The starting design is a 79-residue minibinder of three helices, modelled against a pyridoxamine 5'-phosphate oxidase N-terminal domain-containing protein from the PVC group.

Target sequence: MKMKRAWMMMIVALAVLVGKGEEIKSYVLIKESADKQDVFLQEVAGFLEKAGHFYLATCEQDGARVRPIKYTFVIDNKLVLVTSKKKEMYAQIQKNPKVEIARTATDGSAYLRYKGTAELCTDEAVKAKIIGDYPFFAKNFKENLVIFAIAPEMAGIFPMKGGQAKTKVFSTRRH

Starting sequence: SDRAKLQRKLAMLLREAEDFMFFMDDDDDRMDDLEMMKNIVEDAMEVLANSGDNSPEVRELMRFLRELRRDLEAEMRQA

This is the structural model for those sequences.
């Protein structure tokens, strides 16, 4: 669609007026928790923050669906993402909450997988913090804003040029 | 017309526009995406209009934004 091309042209023009291209080159995942007790999840979060975005796979009756996601947060030993009730991924997760995240490191050294079960986050303090830090979500999603916490089942960082994979299986029972 | 003040306001909108790229999906509710895009375009136009900056680059961006808004409105009528 021509609309995506025009949107990118707007981004470039804004970046020129803002000055130099430094802000365009940096997509930042923001990690909220500094008190993370699980060391491997901190490494996973750091990987995603450095990568700038990641891909989320969801289930559908006819197969897998996947899309890029820019923001993740780490709250209570879970990766957290924000979306809208109007996105197809919302309906897909409601029907089957099993999801997986994947991302290759930007330098090609490794790739990440994070598999888990998406849970609706109803914590108003979490929502208020996210909206405060990123007004975009409140402004554009309004009452349709949805927060999912992904309870981890398995995560791993896999070297692509030799070296030892780091993996962890999480024993979390869901009902 | 303070260029630095304008640049700060536009940097926030630039971040919003970049973030929106990751929420667009060809298979999602197209009307909702078009409405969000229009909101961002109109916010940028308001920032430029209130800036007091009459430089050629600001005038050119305003012209582009008016065209983009027109195109978005046309797409919304087709939905």
């Amino acid at each position: 669609m021509k609309m995506k091309r025009a949107w990118m042209m707007m981004i470039v023009a804004l970046a020129v007026l803002v000055g130099k291209g430094e802000e365009i080159k940096s997509y930042v995942l923001i990690k909220e928790s500094a008190d993370k007790q699980d060391v491997f999840l901190q490494e996973v979060a750091g990987f995603l923050e450095k990568a700038g975005h990641f891909y989320l796979a969801t289930c559908e009756q006819d197969g897998a669906r996947v899309r890029p996601i820019k923001y993740t947060f780490v709250i209570d030993n879970k990766l957290v993402l924000v979306t809208s009730k109007k996105k197809e991924m919302y309906a897909q997760i409601q029907k089957n909450p099993k999801v997986e995240i994947a991302r290759t490191a930007t330098d090609g050294s490794a790739y990440l997988r994070y598999k888990g079960t998406a849970e609706l986050c109803t914590d108003e303090a979490v929502k208020a913090k996210i909206i405060g830090d990123y007004p975009f979500f409140a402004k554009n999603f309004k009452e349709n804003l949805v927060i999912f916490a992904i309870a981890p089942e398995m995560a791993g960082i896999f070297p692509m040029k030799g070296g030892q994979a780091k993996t962890k299986v999480f024993s979390t029972r869901r009902h | 017309s303070d260029r630095a003040k304008l640049q700060r306001k536009l940097a926030m909108l630039l971040r919003e526009a970049e973030d929106f790229m990751f929420f667009m999906d060809d298979d999602d509710d197209r009307m909702d995406d078009l409405e969000m895009m229009k909101n961002i375009v109109e916010d940028a136009m308001e920032v430029l209009a209130n800036s007091g900056d009459n430089s050629p680059e600001v005038r050119e961006l305003m012209r582009f934004l008016r065209e983009l808004r027109r195109d978005l409105e046309a797409e919304m009528r087709q939905a």

The binder's helices gather around the target's N-terminal helix, meeting its Met3, Trp7, Met10, Ile11 and Leu17. The end of binder helix 1 and the acidic loop after it reach toward the target's Lys70, Lys87, Phe136 and Phe137. All structures and changes in binding described here are computed, not measured.

## Positions 14 and 57

What does Leu14Met + Glu57Trp do to the binder? Predicted binding is essentially unchanged, so the start remains the working design. In helix 1, methionine keeps the target's Leu14 and Ala15 but trades Ile11 for Ile24. In helix 3, tryptophan spreads from the target's Leu17 onto Ala13 and Val16, with no net benefit.

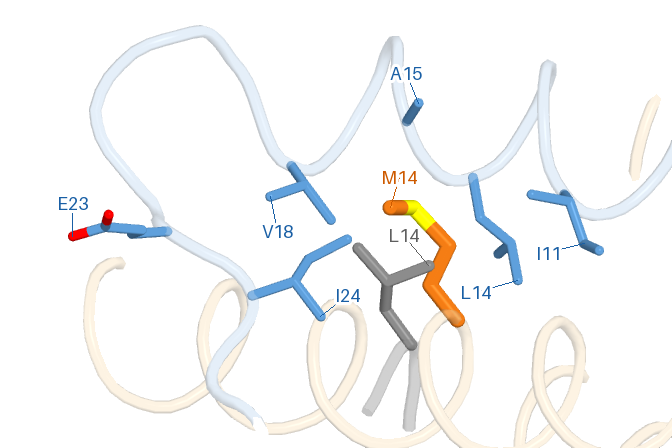
Leu14Met near the target's Ile11, Leu14, Ala15 and Ile24, with the old side chain gray, the new one orange and target residues blue. Here and below, any dashes link polar atoms that lie close in one sampled model; the text counts only contacts that most of the models share.

## Positions 10, 26 and 65

How does Leu10Ala + Asp26Gly + Leu65Ile fare? The calculation disfavors it, and it is dropped. The two leucines originally rest on the target's Leu17 and Met10, while the loop aspartate pairs with its Lys4. Losing nonpolar bulk and a salt bridge could matter, but the variant's placement is too uncertain to tell.

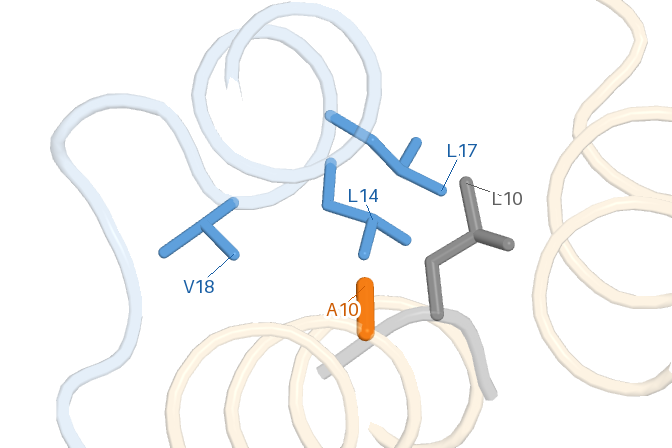
Leu10Ala with the target's Leu14, Leu17 and Val18.

## Position 64

What follows from Phe64Met in helix 3? Predicted binding stays about level, and the working design stands. The ring lies against the target's Ala6, Met9 and Met10, whereas methionine meets Met9 and Ala13. An aromatic side chain seems dispensable here.

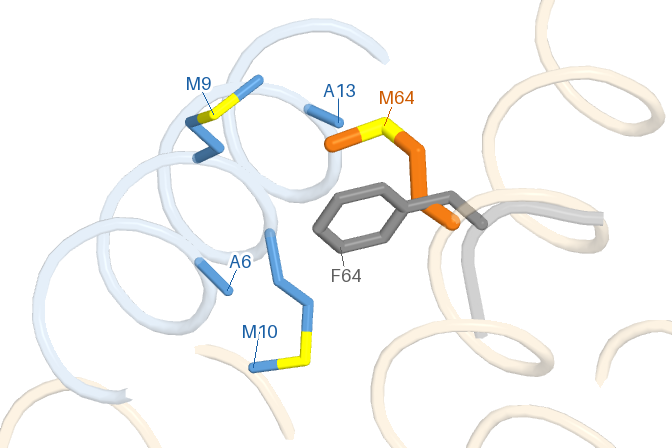
Phe64Met beside the target's Ala6, Met9, Met10 and Ala13.

## Positions 15 and 20

Does Arg15Tyr + Phe20Leu in helix 1 make a difference? Little, by the model, and neither change is kept. Arginine only grazes the target's Tyr71, while tyrosine hydrogen-bonds to it and also reaches Ile24 and Lys25. Leucine takes over the phenylalanine's contact with the target's Trp7, though binder Met24 loses that ring. Gains and losses may cancel.

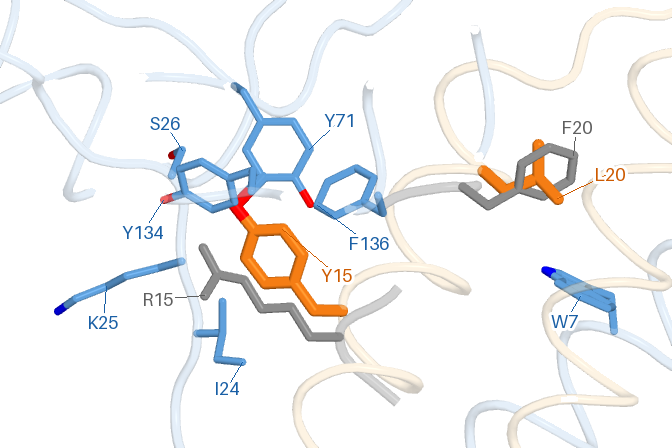
Arg15Tyr + Phe20Leu near the target's Trp7, Ile24, Lys25 and Tyr71.

## Positions 21 and 64

What about Met21Glu + Phe64Thr? This variant is more likely to bind, by the model, and becomes the working design. Glutamate gives up methionine's packing on the target's Trp7, Met8 and Ile11, and threonine only brushes its Ala6 and Met10. Elsewhere, binder Glu16 gains a hydrogen bond to target Asn140, and binder Leu68 meets target Ala6. Shedding bulk may let the helices settle differently, though neither change can be credited alone.

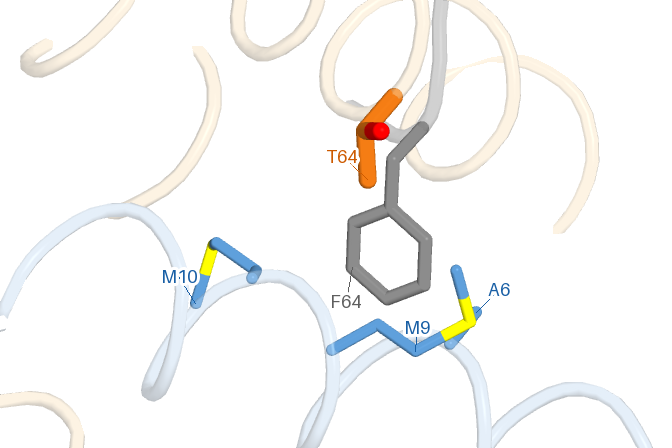
Phe64Thr beside the target's Ala6, Met9 and Met10.

## Position 75

How does Glu75Val, late in helix 3, turn out? Predicted binding is reduced, so glutamate stays. Both side chains touch the target's Met3. A few contacts appear elsewhere and the new bond to target Asn140 disappears, which gives no clear explanation. Valine's weaker preference for helices may contribute.

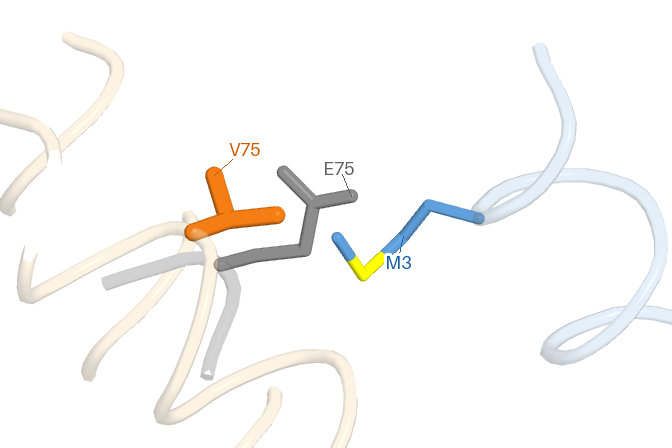
Glu75Val next to the target's Met3.

## Position 22

What happens with Phe22Ala, near the end of helix 1? Predicted binding is greatly improved, and the change is carried forward. Phenylalanine sits against the target's His53, Pro68 and Lys70, whereas alanine meets Tyr27 on a target loop. Binder Asp19 now hydrogen-bonds to that tyrosine, and binder Glu21 forms a salt bridge with target Lys4. The large ring probably prevented this fit.

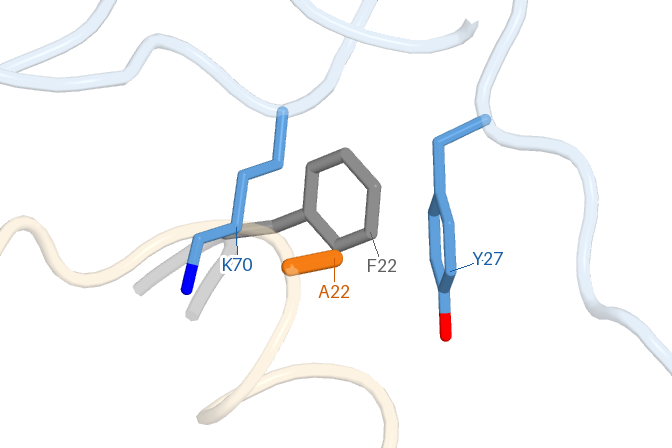
Phe22Ala with the target's Tyr27 and Lys70, the old binder superimposed on the new pose.

## Positions 23 and 37

Where does Phe23Met + Met37Gln lead? The variant is much less likely to bind, by the model, and is set aside. Binder Phe23 nestles among the target's Tyr27, Tyr71, Phe73, Tyr134, Phe136 and Phe137. Methionine reaches Phe141 but loses Tyr27, Phe73 and Tyr134, and may fill this aromatic pocket poorly. In helix 2, glutamine keeps the target's Trp7 and releases Met3.

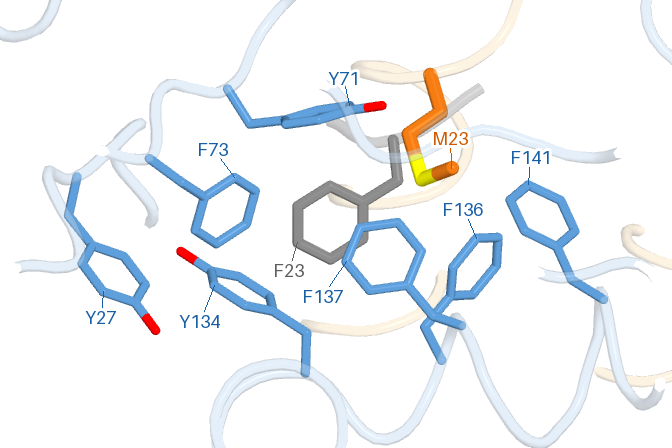
Phe23Met among the target's Tyr27, Tyr71, Phe73, Tyr134, Phe136, Phe137 and Phe141.

## Positions 23 and 32

And Phe23Met + Asp32Glu? The pair is expected to reduce affinity sharply and is not adopted. The longer acid in helix 2 keeps the target's Lys86 and adds Phe141 and a hydrogen bond to Ser84. Methionine again loses much of the aromatic pocket, and binder Asp19 again loses its bond to target Tyr27. The repetition points toward position 23.

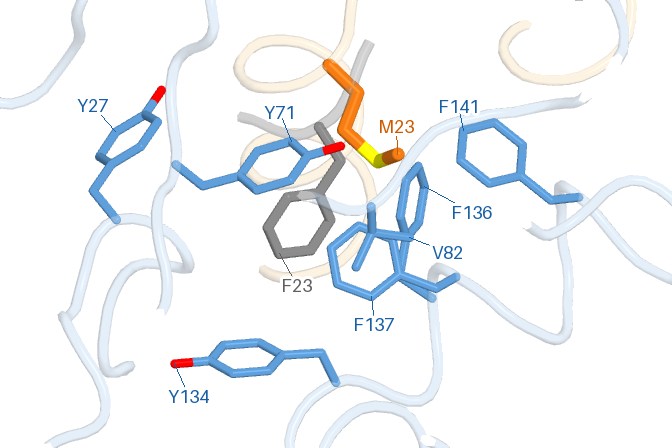
Phe23Met near the target's Tyr27, Tyr71, Phe136, Phe137 and Phe141.

## Positions 7, 36 and 37

What comes of Gln7Arg + Met36Ile + Met37Gln? The calculation favors it, making this the working design. Arginine gives up glutamine's hydrogen bond to the backbone of target Leu17. Isoleucine keeps the target's Asn140 and exchanges Phe141 for Phe136, while Gln37 stays on target Trp7. Binder Glu16 regains target Phe136 and Asn140, and binder Asp43 pairs with target Lys139. A closer fit along this target helix may explain the gain, which belongs to the set. Met37Gln now looks an unlikely cause of the earlier loss.

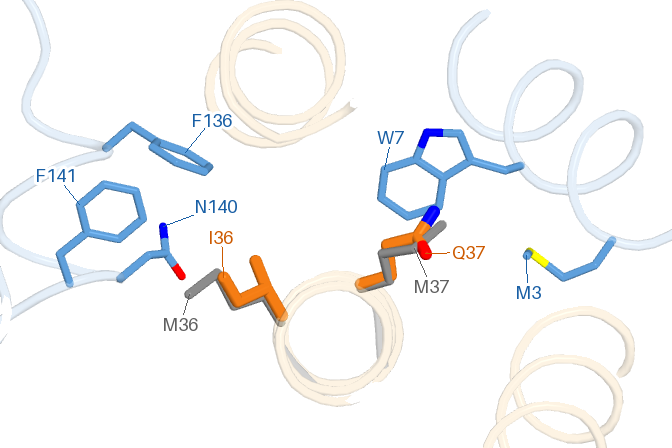
Met36Ile + Met37Gln with the target's Met3, Trp7, Phe136, Asn140 and Phe141.

## Positions 14, 15 and 23

How does helix 1 respond to Leu14Glu + Arg15Val + Phe23Met? Predicted binding is greatly reduced, and the variant is discarded. No reliable pose emerges, so only the old contacts offer clues. The changes put a charge where leucine met the target's nonpolar Ile11, Leu14 and Ala15, remove arginine's hydrogen bond to the backbone of target Asp133, and take the ring from the aromatic pocket.

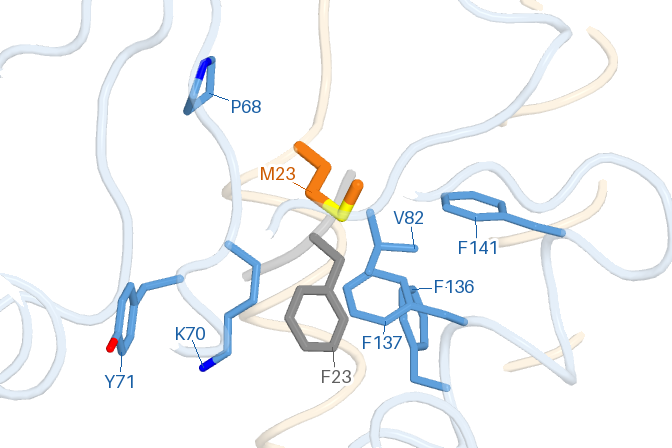
Phe23Met with the target's Tyr71, Phe136, Phe137 and Phe141.

## Positions 7 and 41

What is the effect of Arg7Pro + Val41Phe? The calculation strongly disfavors it, so the working design stands. Position 7 has little target contact either way, but proline could disrupt helix 1. In helix 2, valine rests on the target's Trp7, whereas phenylalanine leaves it and merely skims Met10, perhaps being too large for that spot.

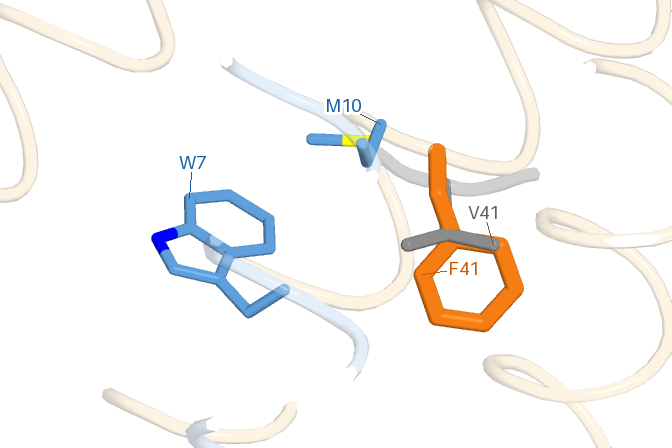
Val41Phe near the target's Trp7 and Met10.

## Positions 3, 28 and 71

What does the model make of Arg3Met + Asp28Leu + Asp71Glu? The variant is far less likely to bind, and nothing is kept. Loop residue Asp28 pairs with the target's Arg65 and hydrogen-bonds to the backbone of its Glu88, while leucine finds no lasting partner. In helix 3, Glu71 keeps the target's Met3 but loses the salt bridge to Lys2. Position 3 contributes little contact either way, so the lost polar links are the likelier cause.

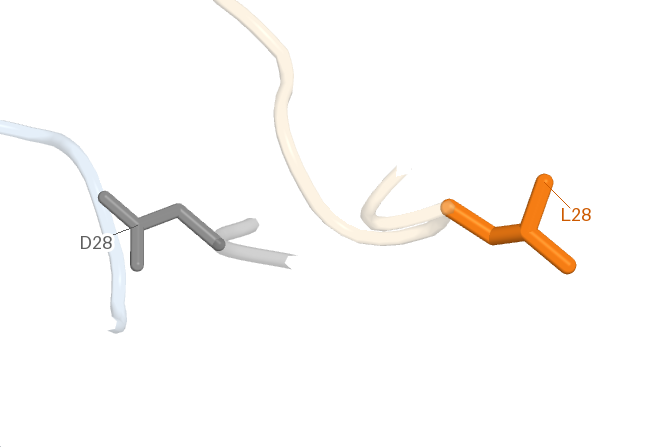
Asp28Leu with the old binder overlaid on the new pose, and no target residue near enough to draw.

## Positions 16, 20 and 30

How about Glu16Met + Phe20Leu + Arg30Pro? It is expected to reduce affinity substantially and is left behind. Methionine keeps the target's Phe136 but cannot replace glutamate's bonds to Lys139 and Asn140. Leucine retains only target Trp7, where phenylalanine now also reaches Phe136. Proline has no stable target contact and may disturb helix 2. Phe20Leu was part of a neutral variant earlier, so the other changes or the altered fit may be responsible.

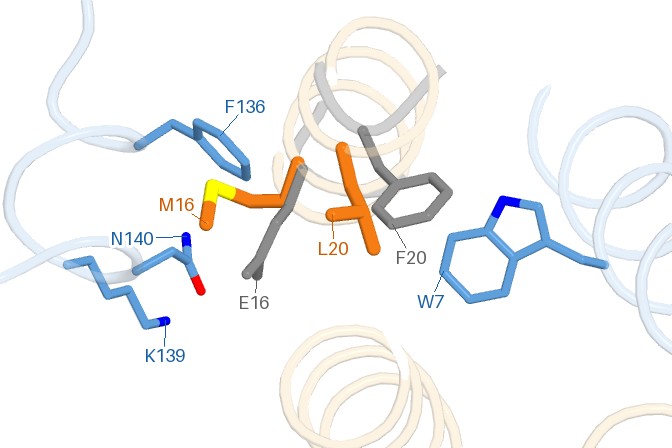
Glu16Met + Phe20Leu with the target's Trp7, Phe136, Lys139 and Asn140.

## Positions 19, 28 and 36

What results from Asp19Tyr + Asp28Ala + Ile36Asp? Predicted binding is much reduced, so the working design is retained. The binder shifts, and tyrosine lies against the target's Tyr71, Phe137 and Phe141 instead of hydrogen-bonding to Tyr27. Alanine forfeits the salt bridge to target Arg65, and Asp36 keeps target Asn140 but loses Phe136. The new aromatic packing apparently cannot offset these losses.

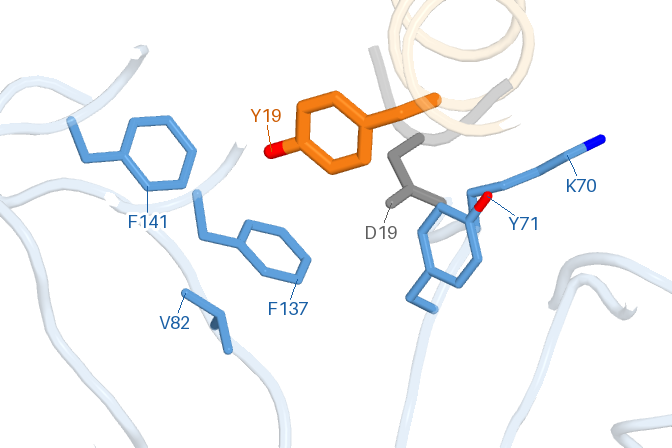
Asp19Tyr near the target's Tyr71, Phe137 and Phe141, with the old binder placed over the new pose.

## Positions 11, 14 and 19

How does Ala11Thr + Leu14Arg + Asp19Asn compare? It is heavily disfavored by the calculation and is not kept. Threonine loosens the contact with target Val18. Arginine hydrogen-bonds to the backbone of target Gly19, but loses Ile11 and brings charge to a greasy surface. Asparagine stays on target Phe136 without aspartate's bonds to Tyr27. Any of these could contribute.

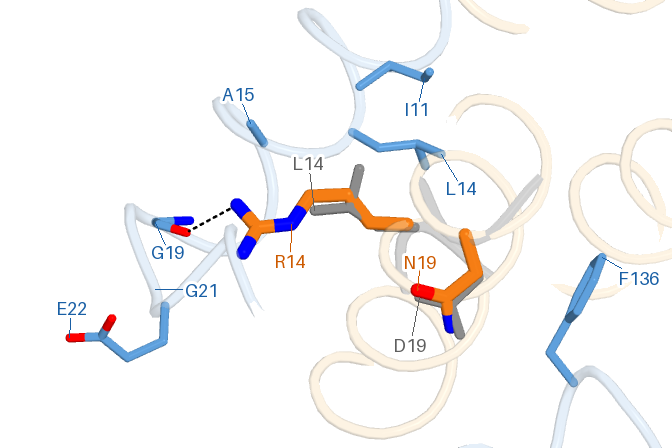
Leu14Arg + Asp19Asn near the target's Ile11, Leu14, Ala15, Gly19 and Phe136.

## The resulting design and its lessons

The best design carries Gln7Arg + Met21Glu + Phe22Ala + Met36Ile + Met37Gln + Phe64Thr. It has a confidently modelled interface and is far more likely to bind than the start, by the model.

Final sequence: SDRAKLRRKLAMLLREAEDFEAFMDDDDDRMDDLEIQKNIVEDAMEVLANSGDNSPEVRELMRTLRELRRDLEAEMRQA

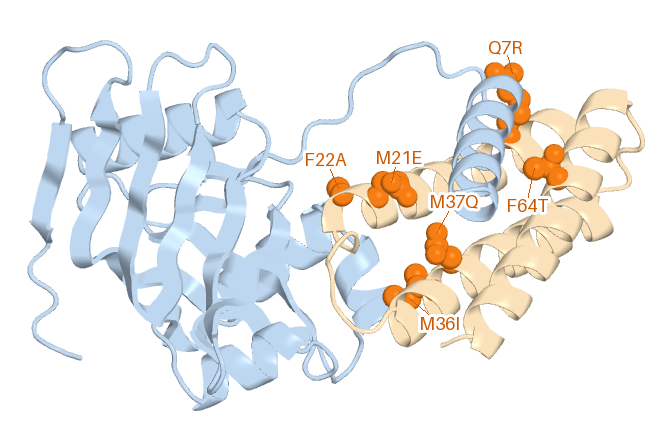
The final complex, with the target pale blue, the binder pale orange and side chains that differ from the start as orange spheres.

The predictions favor nonpolar side chains along the target's N-terminal helix: binder Leu10, Ala11, Leu14, Leu65 and Leu68, with Ile40 and a compact Val41 on target Trp7. Position 64 needs no ring. Near target Tyr27, they favor a small residue at binder position 22 and phenylalanine at 23 to fill the aromatic pocket.

Around this core, the favored design pairs acids with the target: binder Glu16 with Lys139 and Asn140, Asp19 with Tyr27, Glu21 with Lys4, Asp28 with Arg65, and Asp71 with Lys2.

Single changes argue against phenylalanine at binder position 22 and valine at 75. Less directly, since these came in combinations, the predictions advise avoiding methionine at 23, charge at 14, proline in the helices, and the loss of the acids at 16, 19 and 28.